# Shaping a minibinder against a VOC family protein

The target, a VOC family protein from Pseudomonadota: MSKLDLATSGKPVTYVYVTDVDRGLAFYRDTLGLSVVEGSADPYGCFLDLPGGLLRLTKMGDHQPSPHPVLGFEVADIAGTVAGLRGRGVTMDMFEGFGQDADGVATMPDGMKLAFFKDADGNALTLSQPA

The starting binder, 94 residues long: SRETRIAYELFIYVFFSLVERMEKAESEEEKELVREAIKELMEVAKLYIKNDPKRLRRILEEAKEIFEKSNIDDEEDRKRALRRVIEVFRRNRQ

Here is the predicted structure of the unmutated complex.
Amino acid sequence: MSKLDLATSGKPVTYVYVTDVDRGLAFYRDTLGLSVVEGSADPYGCFLDLPGGLLRLTKMGDHQPSPHPVLGFEVADIAGTVAGLRGRGVTMDMFEGFGQDADGVATMPDGMKLAFFKDADGNALTLSQPA
Amino acid sequence: SRETRIAYELFIYVFFSLVERMEKAESEEEKELVREAIKELMEVAKLYIKNDPKRLRRILEEAKEIFEKSNIDDEEDRKRALRRVIEVFRRNRQ
């Protein structure tokens, strides 16, 4: 049976909810550097480009973020990424007992590296560097 | 390995379930149980992620099941689930 087109050519869309679109854009466009898709703005939000997909930033006035991650980035140099984020005003999440260094990076025994941060609404984001 | 990747996904799930439970914790006793569960989670992950990811996967699947069957809106159920998960981790610390 041939594969569905979503599996071969579908462009995934990640939905992230924010209470204020301008504050969300300050984070995703201005701090993270994601590009807004030209002409995508509507009364409820907009789309931004992600590597390999789209981010739909949607206004939800009563949004209550889950502590579970909504978006993760696999990166080649987590230390450099964390330094860049901190230099742009992002505070990395520190979890008691997790074994993070002073910058918020945890290194697992197999060499996997992990770091965590939040957007302006408290949506949980992750970084990983494979071992 | 594929088993290591699966173990990491379960580790992340269980860890953030504990973060959620810290946010919902109402008493100092419950908060201390969450801190202990995080400590025990990290100890089993350190022991097995490299050397026996299949065992870590089974440990984390058991913890995941305990949390999924618990009523997170009921304080006594939250504390009971935390004690059970701590016990799962502790009996596997060798």
């Amino acid at each position: 049976m041939s594969k569905l087109d979503l599996a071969t050519s579908g462009k995934p869309v990640t939905y992230v909810y924010v209470t204020d679109v301008d504050r969300g854009l300050a984070f995703y466009r201005d701090t993270l550097g994601l590009s807004v898709v030209e002409g995508s703005a509507d009364p409820y939000g907009c789309f931004l480009d992600l590597p390999g997909g789209l981010l739909r930033l949607t206004k939800m006035g009563d949004h209550q973020p889950s502590p579970h991650p909504v978006l993760g980035f696999e990166v080649a140099d987590i230390a450099g990424t964390v330094a860049g984020l901190r230099g742009r005003g992002v505070t990395m999440d520190m979890f008691e007992g997790f074994g993070q260094d002073a910058d918020g990076v945890a290194t697992m025994p197999d060499g996997m590296k992990l770091a965590f941060f939040k957007d302006a609404d408290g949506n949980a984001l992750t970084l990983s560097q494979p071992a | 390995s594929r088993e290591t990747r699966i173990a990491y996904e379960l580790f992340i799930y269980v860890f953030f379930s504990l973060v959620e439970r810290m946010e919902k914790a109402e008493s100092e006793e419950e908060k201390e149980l969450v801190r202990e569960a995080i400590k025990e989670l990290m100890e089993v992950a350190k022991l097995y992620i490299k050397n026996d990811p299949k065992r870590l996967r089974r440990i984390l699947e058991e913890a995941k099941e305990i949390f999924e069957k618990s009523n997170i809106d009921d304080e006594e159920d939250r504390k009971r689930a935390l004690r059970r998960v701590i016990e799962v981790f502790r009996r596997n610390r060798q």

The target's site combines strand residues Glu74, Met108, Met112, Leu114 and Phe116 with loop residues Pro67, His68, Pro69, Phe95 to Phe98, Pro109 and Asp110. The binder faces this largely nonpolar surface with helices 1 and 2.

Every structure and every change in binding here is a prediction, and nothing has been measured. Each design makes substitutions in the best binder so far, the incumbent, and is compared with it.

## 1. What do p.Thr4Leu, p.Phe15Ala, p.Glu68Gln and p.Lys69Ala do?

They bring a predicted gain, and this design becomes the incumbent. On helix 1, Ala15 keeps the old ring's contact with target Phe98 but gives up Phe95, while Ile38 on helix 2 now reaches Phe98. Removing bulk may let that loop settle differently, though no substitution is isolated. Binder position 4 still only grazes target Asp110, and binder positions 68 and 69, on helix 3, make no lasting contact.

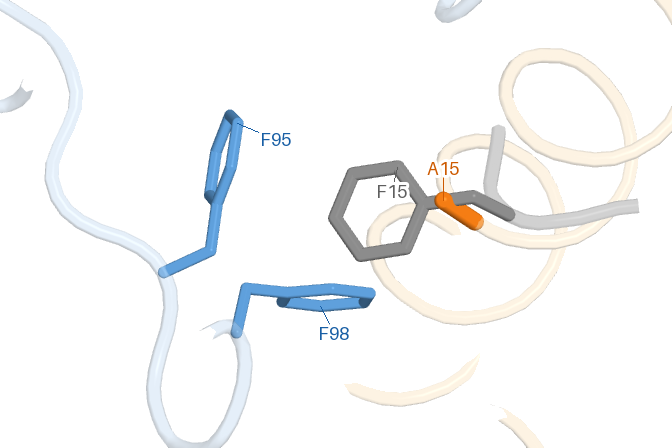
Binder p.Phe15Ala beside target Phe95 and Phe98, with the old side chain gray, the new one orange and target residues blue. Dashes in these pictures mark polar contacts in a single prediction; only those that persist from model to model count as bonds in the text.

## 2. How does the binder take p.Ala15Lys, p.Glu20Gln and p.Ile38Asp?

The predicted loss is large, and no reliable complex emerges. In the incumbent, Glu20 rests on target Pro67, while Ala15 and Ile38 both meet Phe98. Burying charges against that ring is plausibly costly.

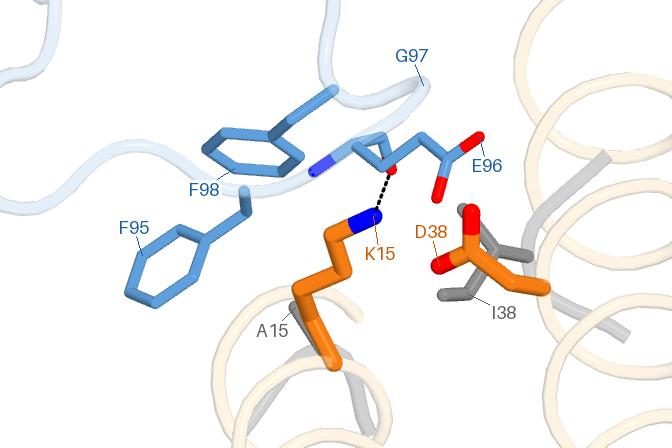
Binder p.Ala15Lys and p.Ile38Asp with target Phe95 to Phe98.

## 3. What about p.Leu4Tyr, p.Glu20Lys, p.Ile38Met and p.Ala45Glu?

This set is expected to hurt badly, leaving the binder's placement uncertain. Methionine is nonpolar but may fit target Gly97 and Phe98 less well than branched Ile38. Glu45 also puts a charge on helix 2 near target Met108 and Pro109, so blame cannot be assigned.

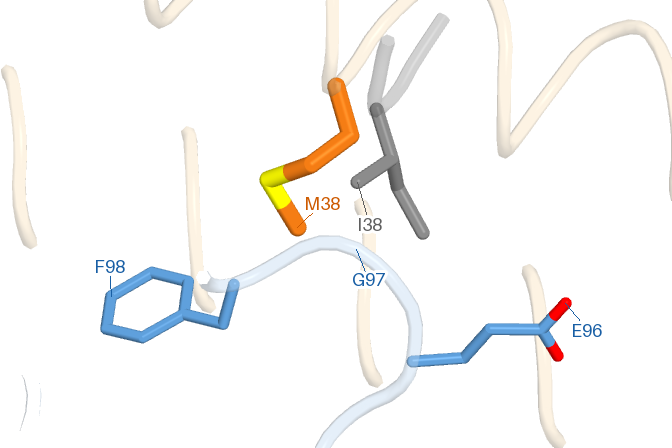
Binder p.Ile38Met with target Glu96, Gly97 and Phe98.

## 4. What follows from p.Tyr8Phe, p.Ser17Asn, p.Glu20Ile and p.Ile38Arg?

The design underperforms severely in silico, with no trustworthy binding geometry. The incumbent's Tyr8 lies against target Met108 and Met112 and hydrogen-bonds to Asp110. Phenylalanine lacks its hydroxyl, but the charge at binder position 38 could equally be responsible.

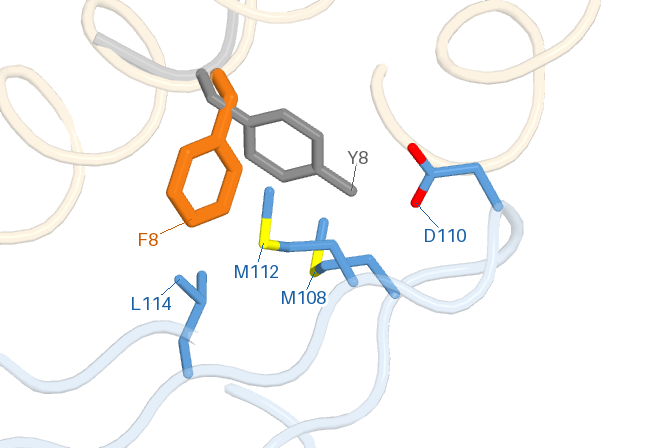
Binder p.Tyr8Phe, overlaid on the earlier design's pose, with target Met108, Asp110, Met112 and Leu114.

## 5. Where do p.Ile12Val, p.Val19Ile and p.Lys46Arg lead?

They are predicted to be harmless, but no better, so the incumbent stays. The shorter Val12 keeps target Pro69 and loses Phe116, while the longer Ile19 adds Phe98 to its contact with Phe95. These changes may offset each other. Arg46, like the lysine, only brushes target Pro109.

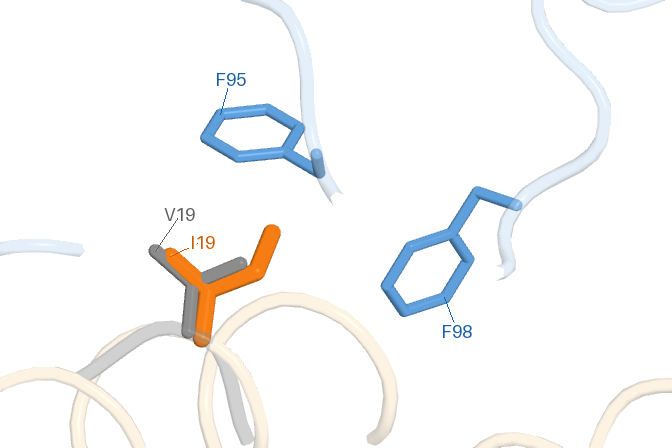
Binder p.Val19Ile with target Phe95 and Phe98.

## 6. How do p.Phe11Val, p.Phe16Tyr, p.Ile38Gln and p.Met42Ile fare?

They are predicted to diminish binding sharply, and the complex cannot be modelled with confidence. Four nonpolar contacts change at once: Phe11 on target Met108, Ile38 and Met42 on Phe98, and Phe16 among His68, Pro69, Phe95 and Phe116. A hydroxyl may be hard to accommodate in that last pocket.

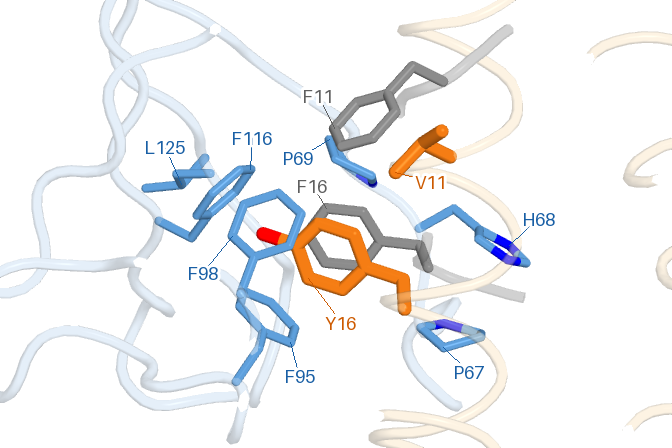
Binder p.Phe16Tyr and p.Phe11Val near target His68, Pro69, Phe95, Phe98 and Phe116.

## 7. What comes of p.Tyr13Phe and p.Ala15Thr?

Predicted binding is essentially unchanged, and neither is kept. Phe13 lies against target His68 as the tyrosine did, suggesting the hydroxyl is dispensable. Thr15 holds alanine's contact with target Phe98, so there seems to be room for a slightly larger side chain.

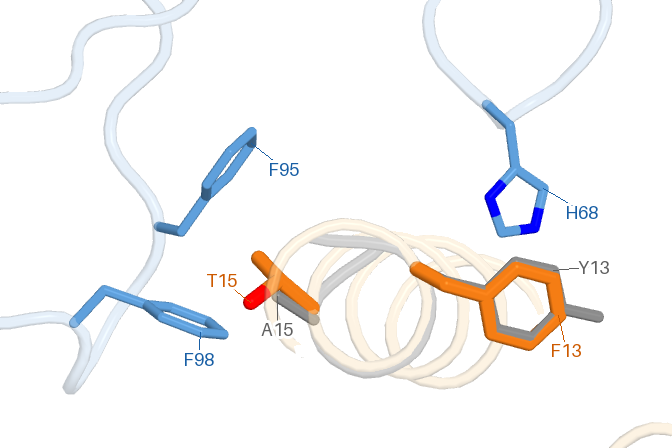
Binder p.Ala15Thr and p.Tyr13Phe with target His68, Phe95 and Phe98.

## 8. What is the effect of p.Glu20Arg and p.Ile49Val?

The pair is expected to hurt. Arg20 still meets target Pro67, and Val49 on helix 2 adds Asp110 to Pro109. New hydrogen bonds to target His68 appear too, although binder Ile12 loses Phe116. The contacts do not clearly explain the loss.

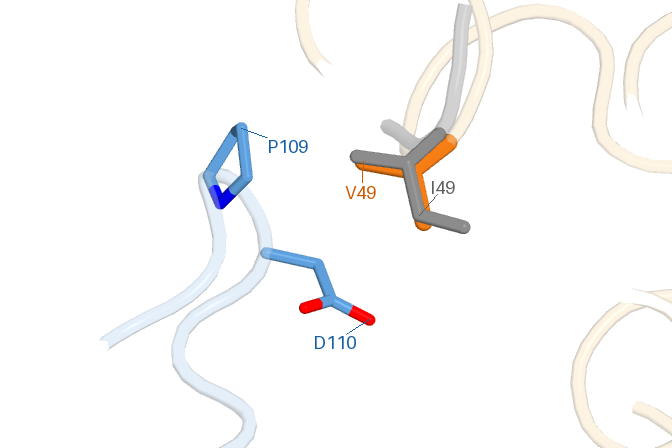
Binder p.Ile49Val with target Pro109 and Asp110.

## 9. What happens with p.Ile12Thr, p.Arg35Glu and p.Ile49Val?

The result is a predicted loss. Arg35 on helix 2 formed a salt bridge with target Glu96, whereas Glu35 makes no stable contact, probably because like charges repel. The smaller, polar Thr12 loses target Phe116, and Val49 stays on Pro109.

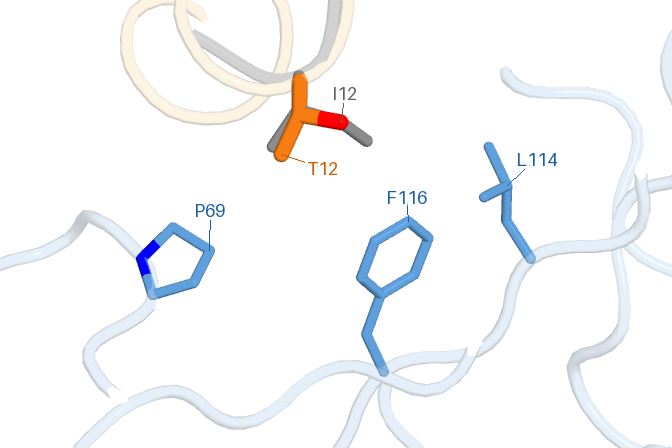
Binder p.Ile12Thr with target Pro69, Leu114 and Phe116.

## 10. Do p.Tyr8Met, p.Ile12Val and p.Val19Trp change the picture?

This design underperforms in silico. Met8 keeps both target methionines but loses the hydrogen bond to Asp110, and Val12 again loses Phe116. Trp19 spreads over target Phe95, Phe98 and Phe116, perhaps crowding binder Phe16, which loses Phe95.

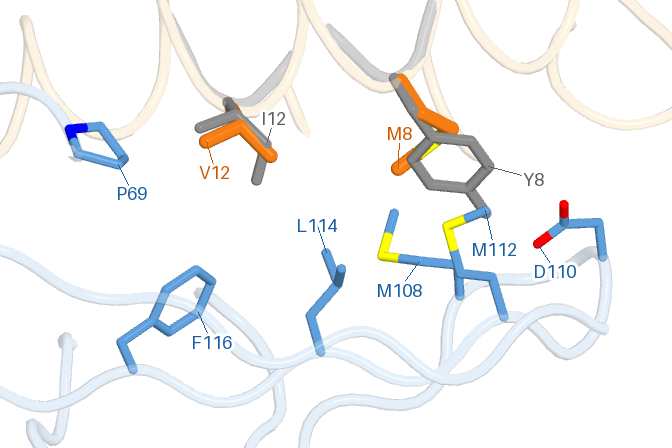
Binder p.Tyr8Met and p.Ile12Val near target Pro69, Met108, Asp110, Met112 and Phe116.

## 11. What do p.Phe16Trp, p.Glu20Phe, p.Ile38Arg and p.Lys46Met bring?

They are predicted to be very harmful, and no dependable pose is found. Tryptophan may overfill the pocket Phe16 occupies between target Pro69 and Phe116, but Arg38 again confounds the reading.

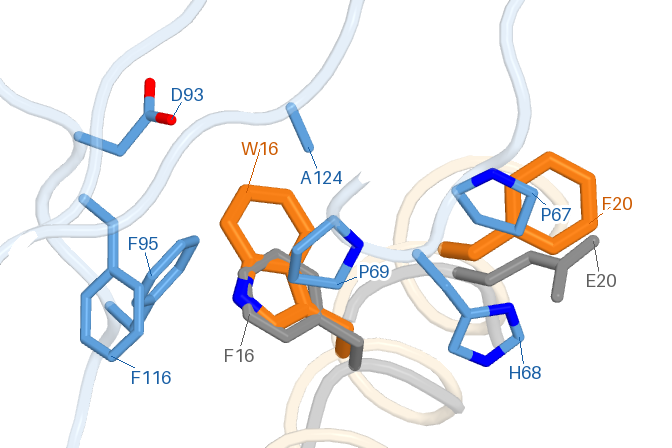
Binder p.Phe16Trp and p.Glu20Phe near target Pro67, His68, Pro69, Phe95 and Phe116.

## 12. And p.Tyr13Ser with p.Ile38Arg?

A large predicted loss follows, with the docking unresolved. Serine removes the ring that met target His68, and arginine brings charge to Gly97 and Phe98. Every replacement of Ile38 so far accompanies a collapse, which implicates that position without isolating it.

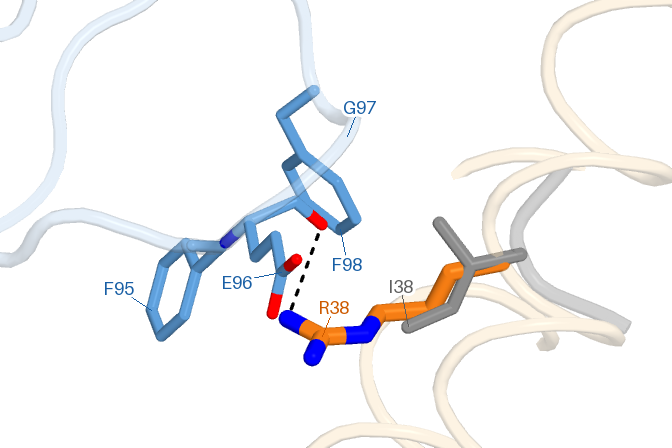
Binder p.Ile38Arg with target Phe95 to Phe98.

## 13. How do p.Phe16Leu and p.Ala45Leu compare?

This design outperforms the incumbent in silico and replaces it. Leu16 keeps all of phenylalanine's target partners with less bulk, and Leu45 sits against Pro109, which alanine scarcely reached. Binder Phe11 and Ile12 now meet target Leu114, though Ile12 leaves Phe116. A snugger nonpolar fit is the likely reason, with either leucine possibly responsible.

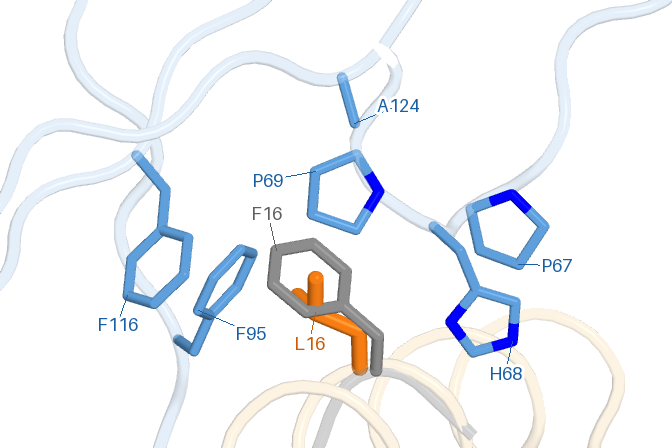
Binder p.Phe16Leu near target His68, Pro69, Phe95 and Phe116.

## 14. What results from p.Ser17Ala, p.Val19Ile, p.Glu20Ile and p.Arg83Lys?

Together they are predicted to diminish binding. Ala17 and Ile20 lie on target Pro67, Ile19 adds Phe98, and binder Lys83 on helix 4 stays clear of the target. However, binder Leu16 loses His68 and Phe95, suggesting that packing at the rim comes at the centre's expense.

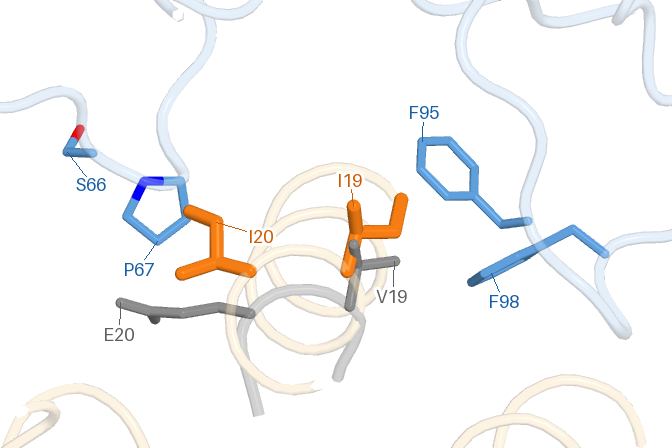
Binder p.Val19Ile and p.Glu20Ile with target Ser66, Pro67, Phe95 and Phe98.

## 15. How about p.Tyr13Arg and p.Met42Ser?

Both together are expected to hurt greatly, and no convincing complex forms in the model. Arginine replaces the ring at target His68, while serine is probably too short and polar to cover Phe98 as Met42 did.

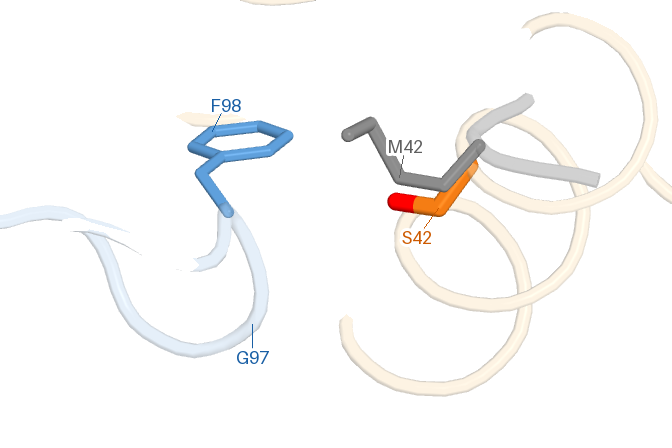
Binder p.Met42Ser with target Gly97 and Phe98.

## 16. What do p.Leu10Val, p.Tyr13Phe and p.Arg80Lys achieve?

They are predicted to boost binding, and all are kept. Phe13 retains target His68, while binder Val10 on helix 1 and Lys80 on helix 4 make no persistent target contact. The contacts leave this gain unexplained, particularly since Phe13 also appeared in the neutral design 7.

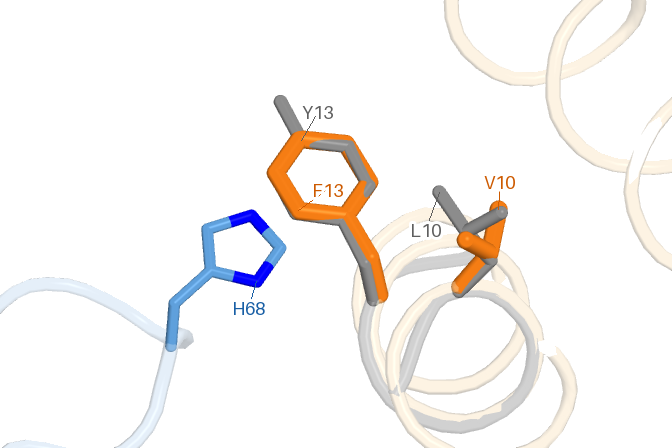
Binder p.Tyr13Phe and p.Leu10Val, with target His68.

## What does this target want?

The best binder is design 16, which also carries the substitutions of designs 1 and 13: SRELRIAYEVFIFVALSLVERMEKAESEEEKELVREAIKELMEVLKLYIKNDPKRLRRILEEAKEIFQASNIDDEEDRKKALRRVIEVFRRNRQ

Its predicted gain over the start is large, and its interface is modelled with confidence.

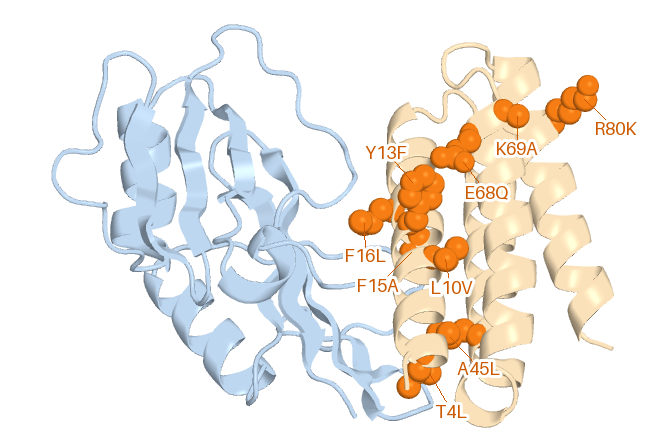
The final complex, with the target pale blue, the binder pale orange and side chains that differ from the start as orange spheres.

Although no substitution was tried alone, the predictions favor a nonpolar core of moderate bulk. On binder helix 1, that means a small residue at 15 beside target Phe98, leucine at 16 among His68, Pro69, Phe95 and Phe116, Phe11 and Ile12 on Leu114, and an aromatic ring at 13 against His68. On helix 2, they favor Ile38 and Met42 over target Phe98, with Leu45 and Ile49 on Pro109.

Around that core, they favor keeping binder Tyr8 hydrogen-bonded to target Asp110, Arg35 paired with Glu96, and Glu20 on Pro67. Binder Arg5 also pairs with target Glu74 in the final model. The predictions argue against replacing Ile38 or Met42, placing charge against target Phe98, and forcing tryptophan into binder position 16 or 19.